The target was the gamma-glutamylcyclotransferase AIG2-like domain-containing protein from Rhodobacterales.

Target sequence: MTLLFVYGTLTTTADHPMGALLRRHASSLGQGTIRARLYLIDDPDDPGQNAYPGALPSPDPDDRVHGELHRVHDPDAVFGSLDDFEGCSPDWPEPHEYLRRTIEVILHDGTRHDAECYLYTWDVSTAQPLPEGRFSDVAPDVR

Starting minibinder sequence: SLEGFEQQGYTEEQLEQVIRENAELVAEFERLRQEVQDSAGASLEERQRLRQRYRKAFEEILARLEALK

This is the structural model for those sequences.
């Protein structure tokens, strides 16, 4: 019932333990896009270490972020850990780094779905934009 | 103190094993969690650093738990 769109650390190709946790509780519906701009979130004092992506919704229909759509079979178990990891659990001080919001996903087969997505909220004025809307093209090259 | 991980399909025995075998990592995770929770007055730059360290510790604990599956 619950759908989740992931575009960075949680994707299949990122090989991250949080992605592995998601996939034990979810089934893939395939690749798709959301209308958003993508940025590389990096530590200004230690650039290039542990960078991760942040997507912000965009009014421009040409702005697309690429990712994976999953059906989550056990949302209470999955979202508890993901909200904590992404910094939007109620226990954390505001403003939260990400917010989990519904956004429209267009799958490669042309179908449209409303899905949960972690969208970035902190300032990106100094962050590196990723205009291709793809994090996996950046992360694997820096291994 | 890893009760939040029980809902992800790890047994109490697996959680206790990770805590027992990785005591320093678990203590660091708990300290970082508290620091992030107490960070409301910090700059966004400092909060980002704390969040990054917390995410690393979370990932390391989860990797140990996944290795037991």
């Amino acid at each position: 019932m619950t759908l989740l769109f992931v575009y960075g650390t949680l994707t299949t190709t990122a090989d991250h333990p949080m992605g592995a946790l998601l996939r034990r509780h979810a089934s893939s519906l395939g690749q798709g896009t959301i209308r958003a701009r993508l940025y590389l979130i990096d530590d200004p004092d230690d650039p290039g270490q542990n960078a991760y992506p942040g997507a912000l919704p965009s009014p421009d229909p040409d702005d697309r972020v690429h990712g994976e759509l999953h059906r989550v079979h056990d949302p209470d178990a999955v979202f508890g850990s993901l909200d904590d990891f992404e910094g939007c659990s109620p226990d954390w001080p505001e403003p939260h780094e990400y917010l989990r919001r519904t956004i429209e996903v267009i799958l490669h087969d042309g179908t449209r779905h409303d899905a949960e997505c972690y969208l970035y909220t902190w300032d990106v004025s100094t962050a590196q934009p990723l205009p291709e809307g793809r994090f996996s093209d950046v992360a694997p090259d820096v291994r | 103190s890893l009760e939040g991980f029980e809902q992800q399909g790890y047994t109490e025995e697996q959680l206790e094993q990770v805590i027992r075998e990785n005591a320093e990592l678990v203590a660091e995770f708990e300290r970082l969690r508290q620091e992030v929770q107490d960070s409301a007055g910090a700059s966004l730059e400092e909060r980002q650093r704390l969040r990054q360290r917390y995410r690393k510790a979370f990932e390391e604990i989860l990797a140990r738990l996944e290795a037991l599956k």

All structures and outcomes below were predicted by computation, and none was measured experimentally.

## Mutant 1: G4P

G4, in the binder's N-terminal loop, only grazed target S81. When G4P was set against the starting design, its predicted binding was far superior, and it became the incumbent. P4 rested against target D84 and formed a backbone hydrogen bond to S81, while binder Q8 gained a hydrogen bond to target H25. The proline ring probably added contact surface and restrained a flexible loop.

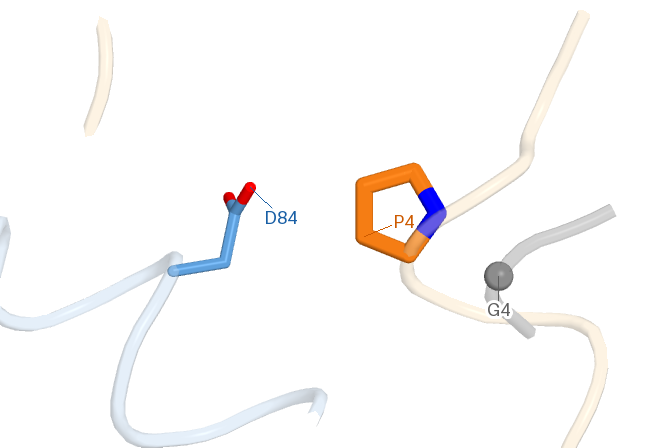
G4P beside target D84, with the old side chain in gray, the new one in orange and the target in blue. Only one of the repeated predictions is pictured each time, with dashes for its possible hydrogen bonds; the text goes by what most predictions agree on, which may be fewer bonds.

## Mutant 2: R47N/R49N

In binder helix 3, R47 hydrogen-bonded to the backbone of target P93 and P95 and contacted W122, while R49 formed a salt bridge with target D45. The R47N/R49N change seemed to hurt predicted binding severely and was discarded. N47 scarcely reached the target, N49 hydrogen-bonded to target D43, and binder R55 lost its salt bridge to target E86. Losing positive charge beside an acidic surface was a plausible cause, although neither edit was tested alone.

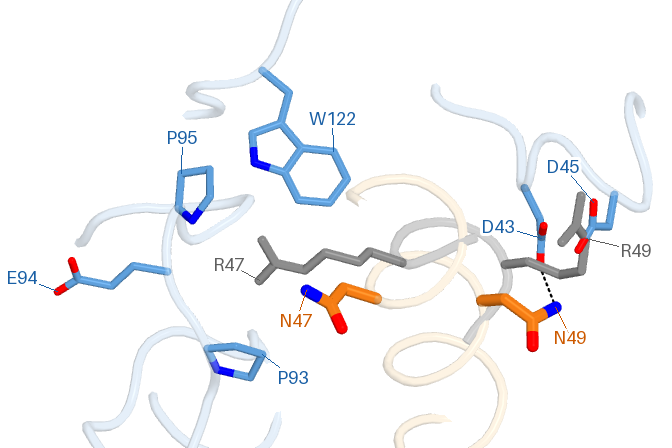
R47N/R49N with target D43, D45, P93, E94, P95 and W122.

## Mutant 3: K69A

The binder's C-terminal K69 lay against target R24, bringing like charges together. Judged against the incumbent, the modelled hold of K69A was neither firmer nor looser, so lysine stayed. A69 made little contact with R24. Relief of repulsion may have been offset by lost packing.

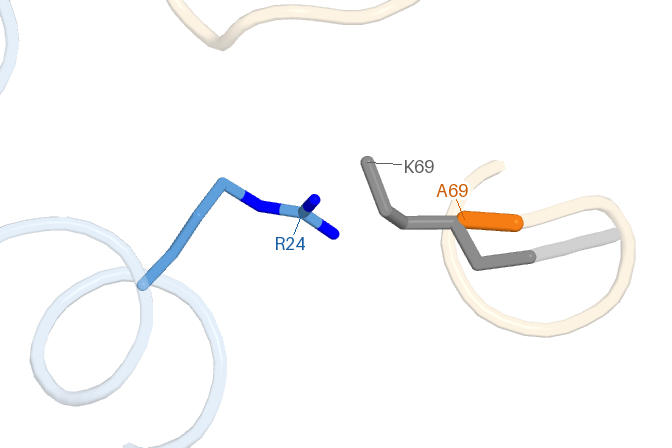
K69A beside target R24.

## Mutant 4: Q8L/K69L

Binder loop residue Q8 contacted target L21 and hydrogen-bonded with R24, H25, A77 and S81; binder K69 still adjoined R24. With Q8L/K69L, predicted association improved greatly, and both edits entered the incumbent. L8 nestled against target L21 and S81, with backbone hydrogen bonds to R24 and H25. Binder L69 kept the R24 contact without the charge. Leucine may have suited the nonpolar surface of L21 at one site and preserved packing without repulsion at the other, but the contributions were not separated.

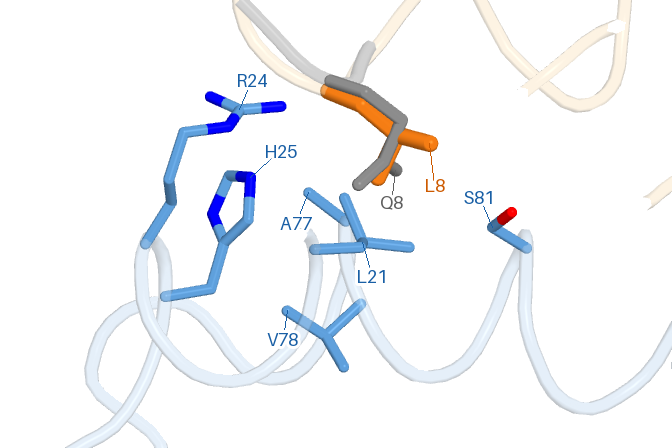
Q8L among target L21, R24, H25, A77, V78 and S81.

## Mutant 5: L62F

L62, in binder helix 3, touched target P17, M18 and L21. L62F was predicted to bind better than the incumbent and replaced it. F62 retained those neighbors and also reached target A20, while binder R55 gained a hydrogen bond to target T9. The larger ring probably covered this hydrophobic patch more fully.

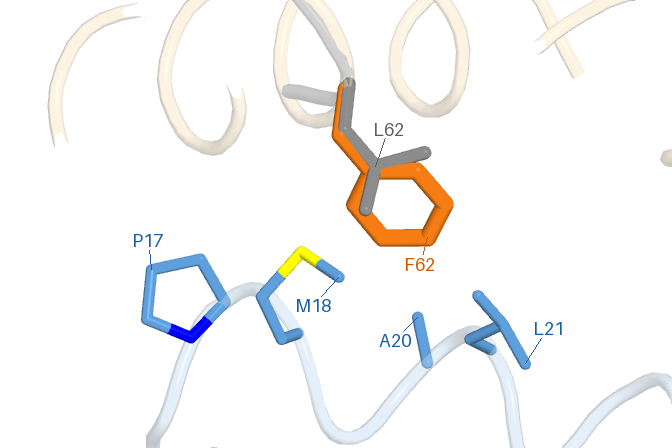
L62F with target P17, M18, A20 and L21.

## Mutant 6: Y54L

Y54, in binder helix 3, lay against target D84 and W92 and hydrogen-bonded to D84. Compared with the incumbent, Y54L showed far inferior computed binding and was rejected. L54 kept only the W92 contact, and binder F58, E59 and F62 lost contacts around target P17 and M18. Leucine apparently could not replace a ring and hydroxyl that bridged a target helix and loop.

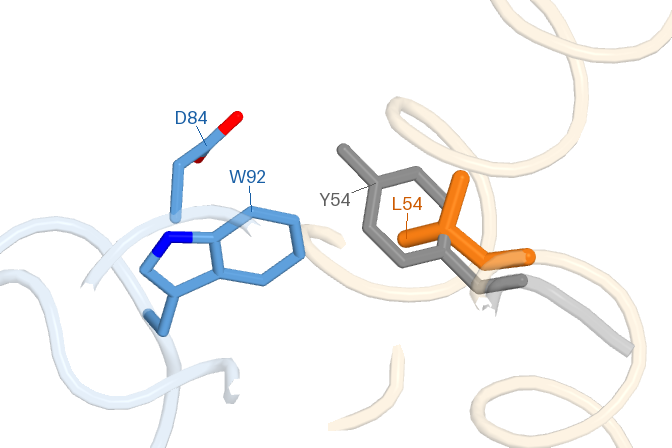
Y54L with target D84 and W92.

## Mutant 7: L8E

Binder L8 sat against target L21, H25 and S81, its backbone hydrogen-bonded to R24 and H25. The L8E change was predicted to hurt binding and was not kept. E8 gained a salt bridge to R24 and a hydrogen bond to S81 but no longer packed against H25. Binder P4 also lost its hydrogen bond to S81, and binder Q7 its contact with target A77. The new polar interactions may not have repaid the cost of partly burying a charge.

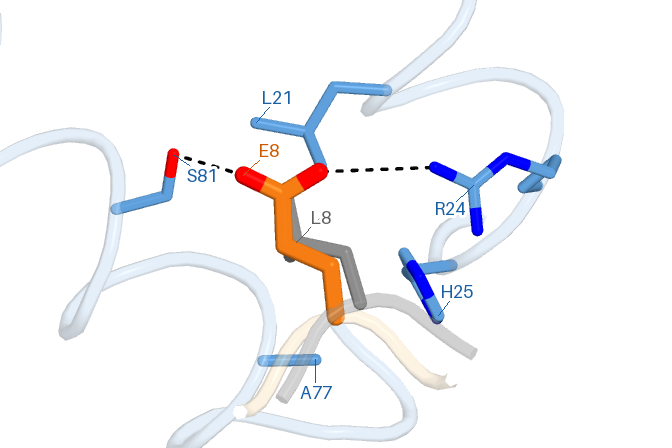
L8E among target L21, R24, H25, A77 and S81.

## Mutant 8: R47S

Binder R47 hydrogen-bonded to the target backbone at P93, E94 and P95 and touched W122. With R47S, modelled association seemed to hold, and the incumbent remained. S47 lost those bonds and only brushed W122. New contacts from binder L44 to target P95, and from binder Q48 to target P44 and Y52, may have compensated. Removing this arginine therefore seemed insufficient to explain the R47N/R49N result.

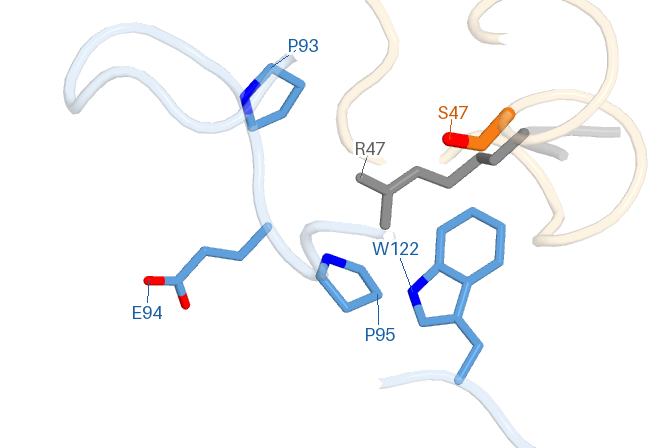
R47S with target P93, E94, P95 and W122.

## Mutant 9: P4G/Q7D

In the binder's N-terminal loop, P4 contacted target S81 and D84, and Q7 touched target A77. P4G/Q7D was computed to bind worse than the incumbent and was set aside. G4 kept the backbone hydrogen bond to S81 but lost D84, while D7 still met A77. The decline agreed with the earlier benefit of proline, although added negative charge near an acidic target could also have contributed.

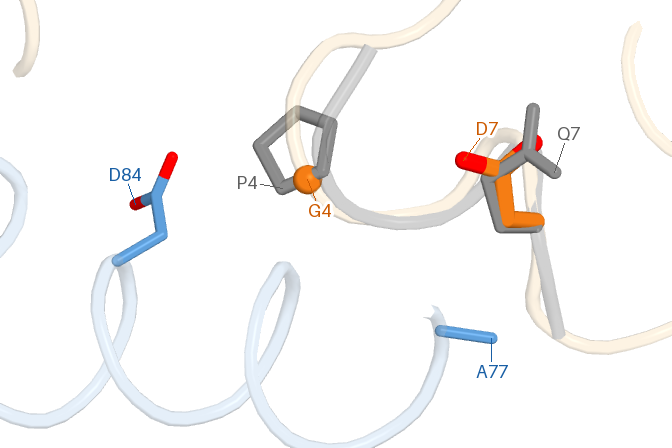
P4G/Q7D with target A77 and D84.

## Mutant 10: L8F

Binder L8 occupied the site lined by target L21, H25 and S81. Set against the incumbent, L8F was inferior in predicted binding, and leucine was retained. F8 still touched L21 and S81 but lost the H25 packing and the backbone hydrogen bonds to target R24 and H25. The bulkier ring probably shifted the loop.

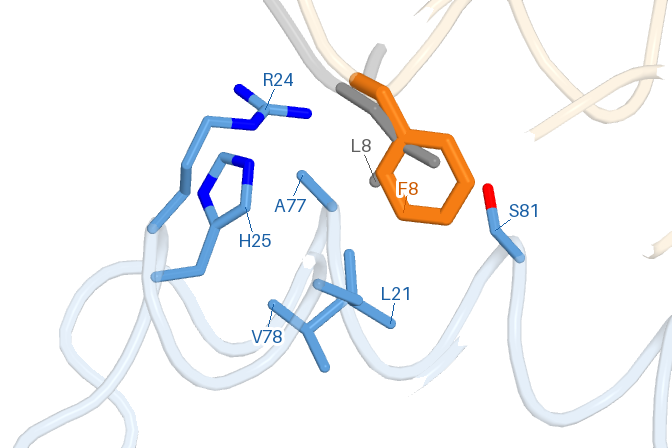
L8F among target L21, R24, H25, A77, V78 and S81.

## Mutant 11: R51A/E59V

In binder helix 3, R51 formed a salt bridge with target E97, hydrogen-bonded to the backbone of F85 and E86, and touched W92 and W122. Binder E59 met target M18 and F85. The R51A/E59V change seemed to do little to predicted binding and was not adopted. A51 was almost out of reach of the target, whereas V59 contacted target H16, P17, M18 and F85. Added nonpolar packing may have balanced the loss of arginine, or both edits may have mattered little.

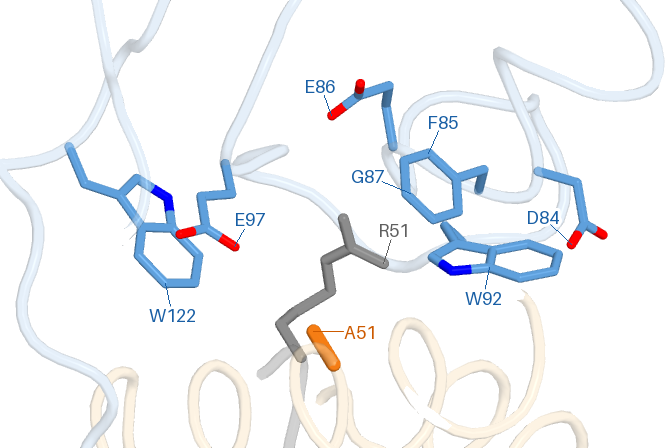
R51A with target F85, E86, W92, E97 and W122.

## Mutant 12: L8M/Q48H

Binder L8 adjoined target L21, H25 and S81, and Q48 in binder helix 3 rested against target I41 and W122. Relative to the incumbent, the modelled hold of L8M/Q48H was much looser, and both edits were dropped. M8 kept only its S81 contact and a backbone hydrogen bond to target R24. H48 exchanged I41 for target P44 and hydrogen-bonded to target Y52. A poorer fit of flexible methionine was plausible, but histidine may have shared responsibility.

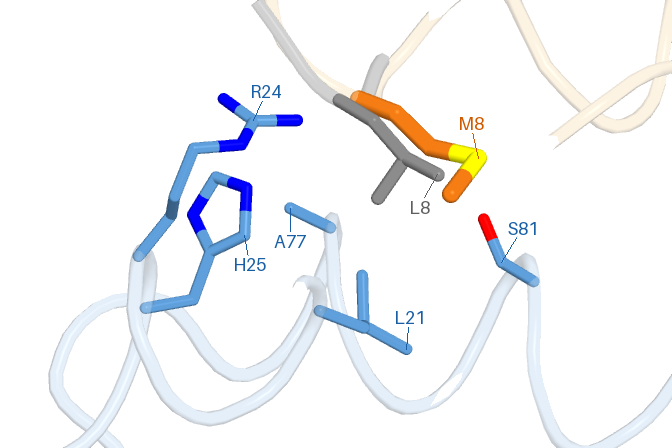
L8M among target L21, R24, H25, A77 and S81.

## Mutant 13: L8F/Q48M

The same binder positions were edited again: L8, beside target L21, H25 and S81, and Q48, beside target I41 and W122. With L8F/Q48M, predicted association deteriorated, leaving the incumbent in place. F8 lost its interactions with H25, and M48 touched only W122. Because L8F alone had given a similar outcome, it could have accounted for the decline.

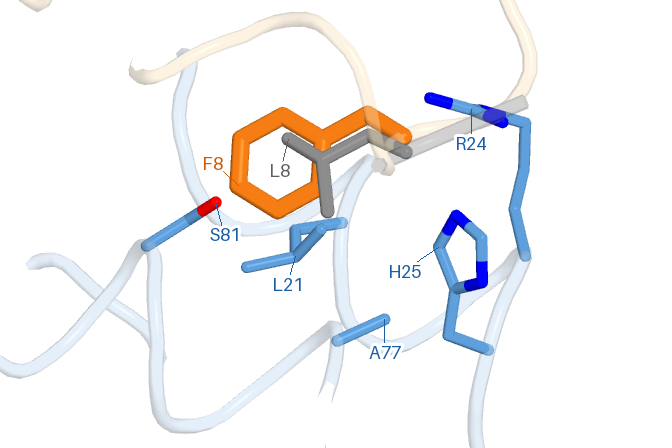
L8F with target L21, R24, H25, A77 and S81.

## Mutant 14: L8W

Binder L8 combined side-chain packing with backbone hydrogen bonds to target R24 and H25. L8W was predicted to bind far worse than the incumbent and was discarded. W8 additionally reached target V78 and hydrogen-bonded to S81, but both it and binder Y10 lost their hydrogen bonds to R24. As with phenylalanine, the site seemed unable to accept a large ring without disturbing the loop.

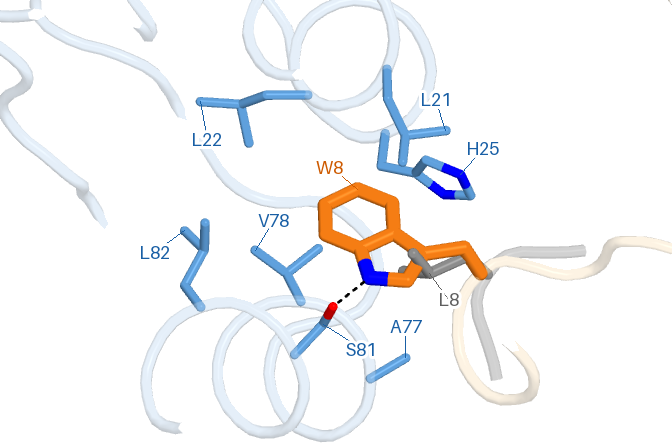
L8W among target L21, H25, A77, V78 and S81.

## Mutant 15: F58I

F58, in binder helix 3, spanned target M18, D84 and F85. Against the incumbent, the computed binding of F58I was markedly inferior, so phenylalanine stayed. I58 reached only F85, and binder R55 lost its contacts with target T9 and F85. The shorter, β-branched side chain probably could not bridge the two target helices.

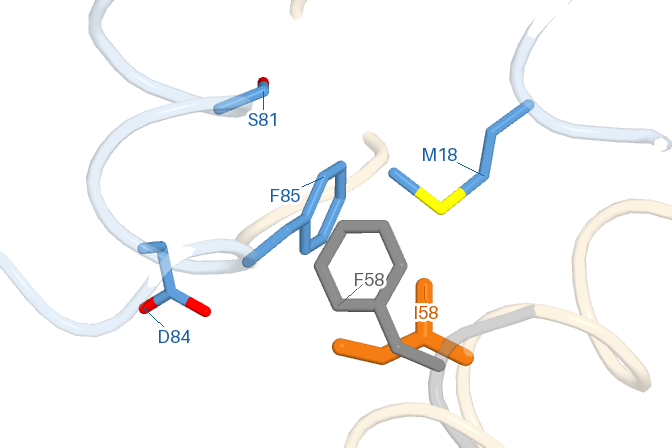
F58I with target M18, S81, D84 and F85.

## Mutant 16: R55M

R55, in binder helix 3, formed a salt bridge with target E86, hydrogen-bonded to T9 and lay along Y52 and F85. The R55M change seemed to leave predicted binding about the same, and the incumbent was kept. M55 preserved the contacts with both aromatic residues but lost the polar interactions, while binder Q52 gained hydrogen bonds to the backbone of target D43 and N50. Those bonds may have compensated, or arginine's aliphatic stem may have mattered more than its charge.

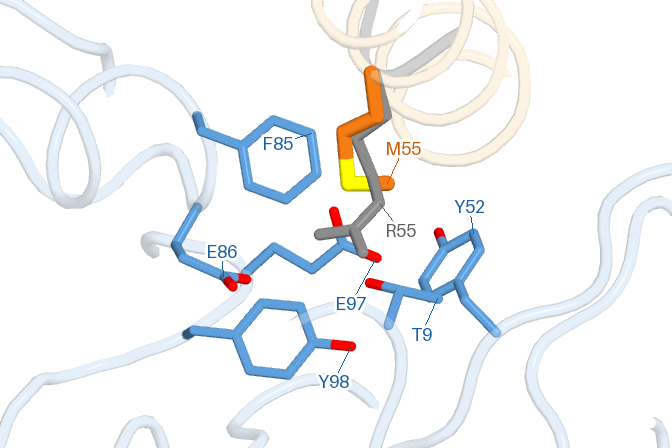
R55M with target T9, Y52, F85 and E86.

## Final design and target preferences

The best design was mutant 5, which carried G4P/Q8L/L62F/K69L and was predicted to bind far better than the start.

Final sequence: SLEPFEQLGYTEEQLEQVIRENAELVAEFERLRQEVQDSAGASLEERQRLRQRYRKAFEEIFARLEALL

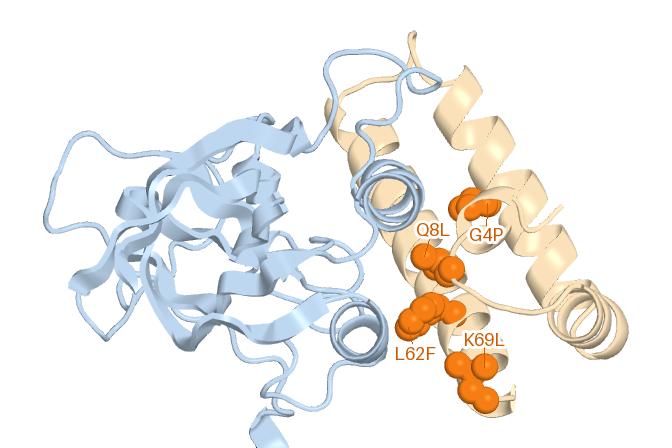
The final complex, with the target in pale blue, the binder in pale orange and the side chains that differ from the start as orange spheres.

The predictions favored an aromatic face on binder helix 3: Y54 bridging target D84 and W92, F58 spanning target M18, D84 and F85, and F62 covering the target patch from P17 to L21. Smaller aliphatic residues fared worse at each position. In the binder's N-terminal loop, they favored proline at position 4 and leucine at position 8, whose backbone bonded to target R24 and H25. Leucine at binder position 69 was compatible with R24, although its own benefit was not isolated.

The edits to avoid, by these predictions, were those that removed the helix 3 aromatics, placed glutamate or an aromatic ring at position 8, or made the pairs R47N/R49N, L8M/Q48H or P4G/Q7D. By contrast, R47S, R55M and R51A/E59V were each tolerated. Overall, modelled binding appeared to depend more on side chains of well-matched size and shape than on any single salt bridge.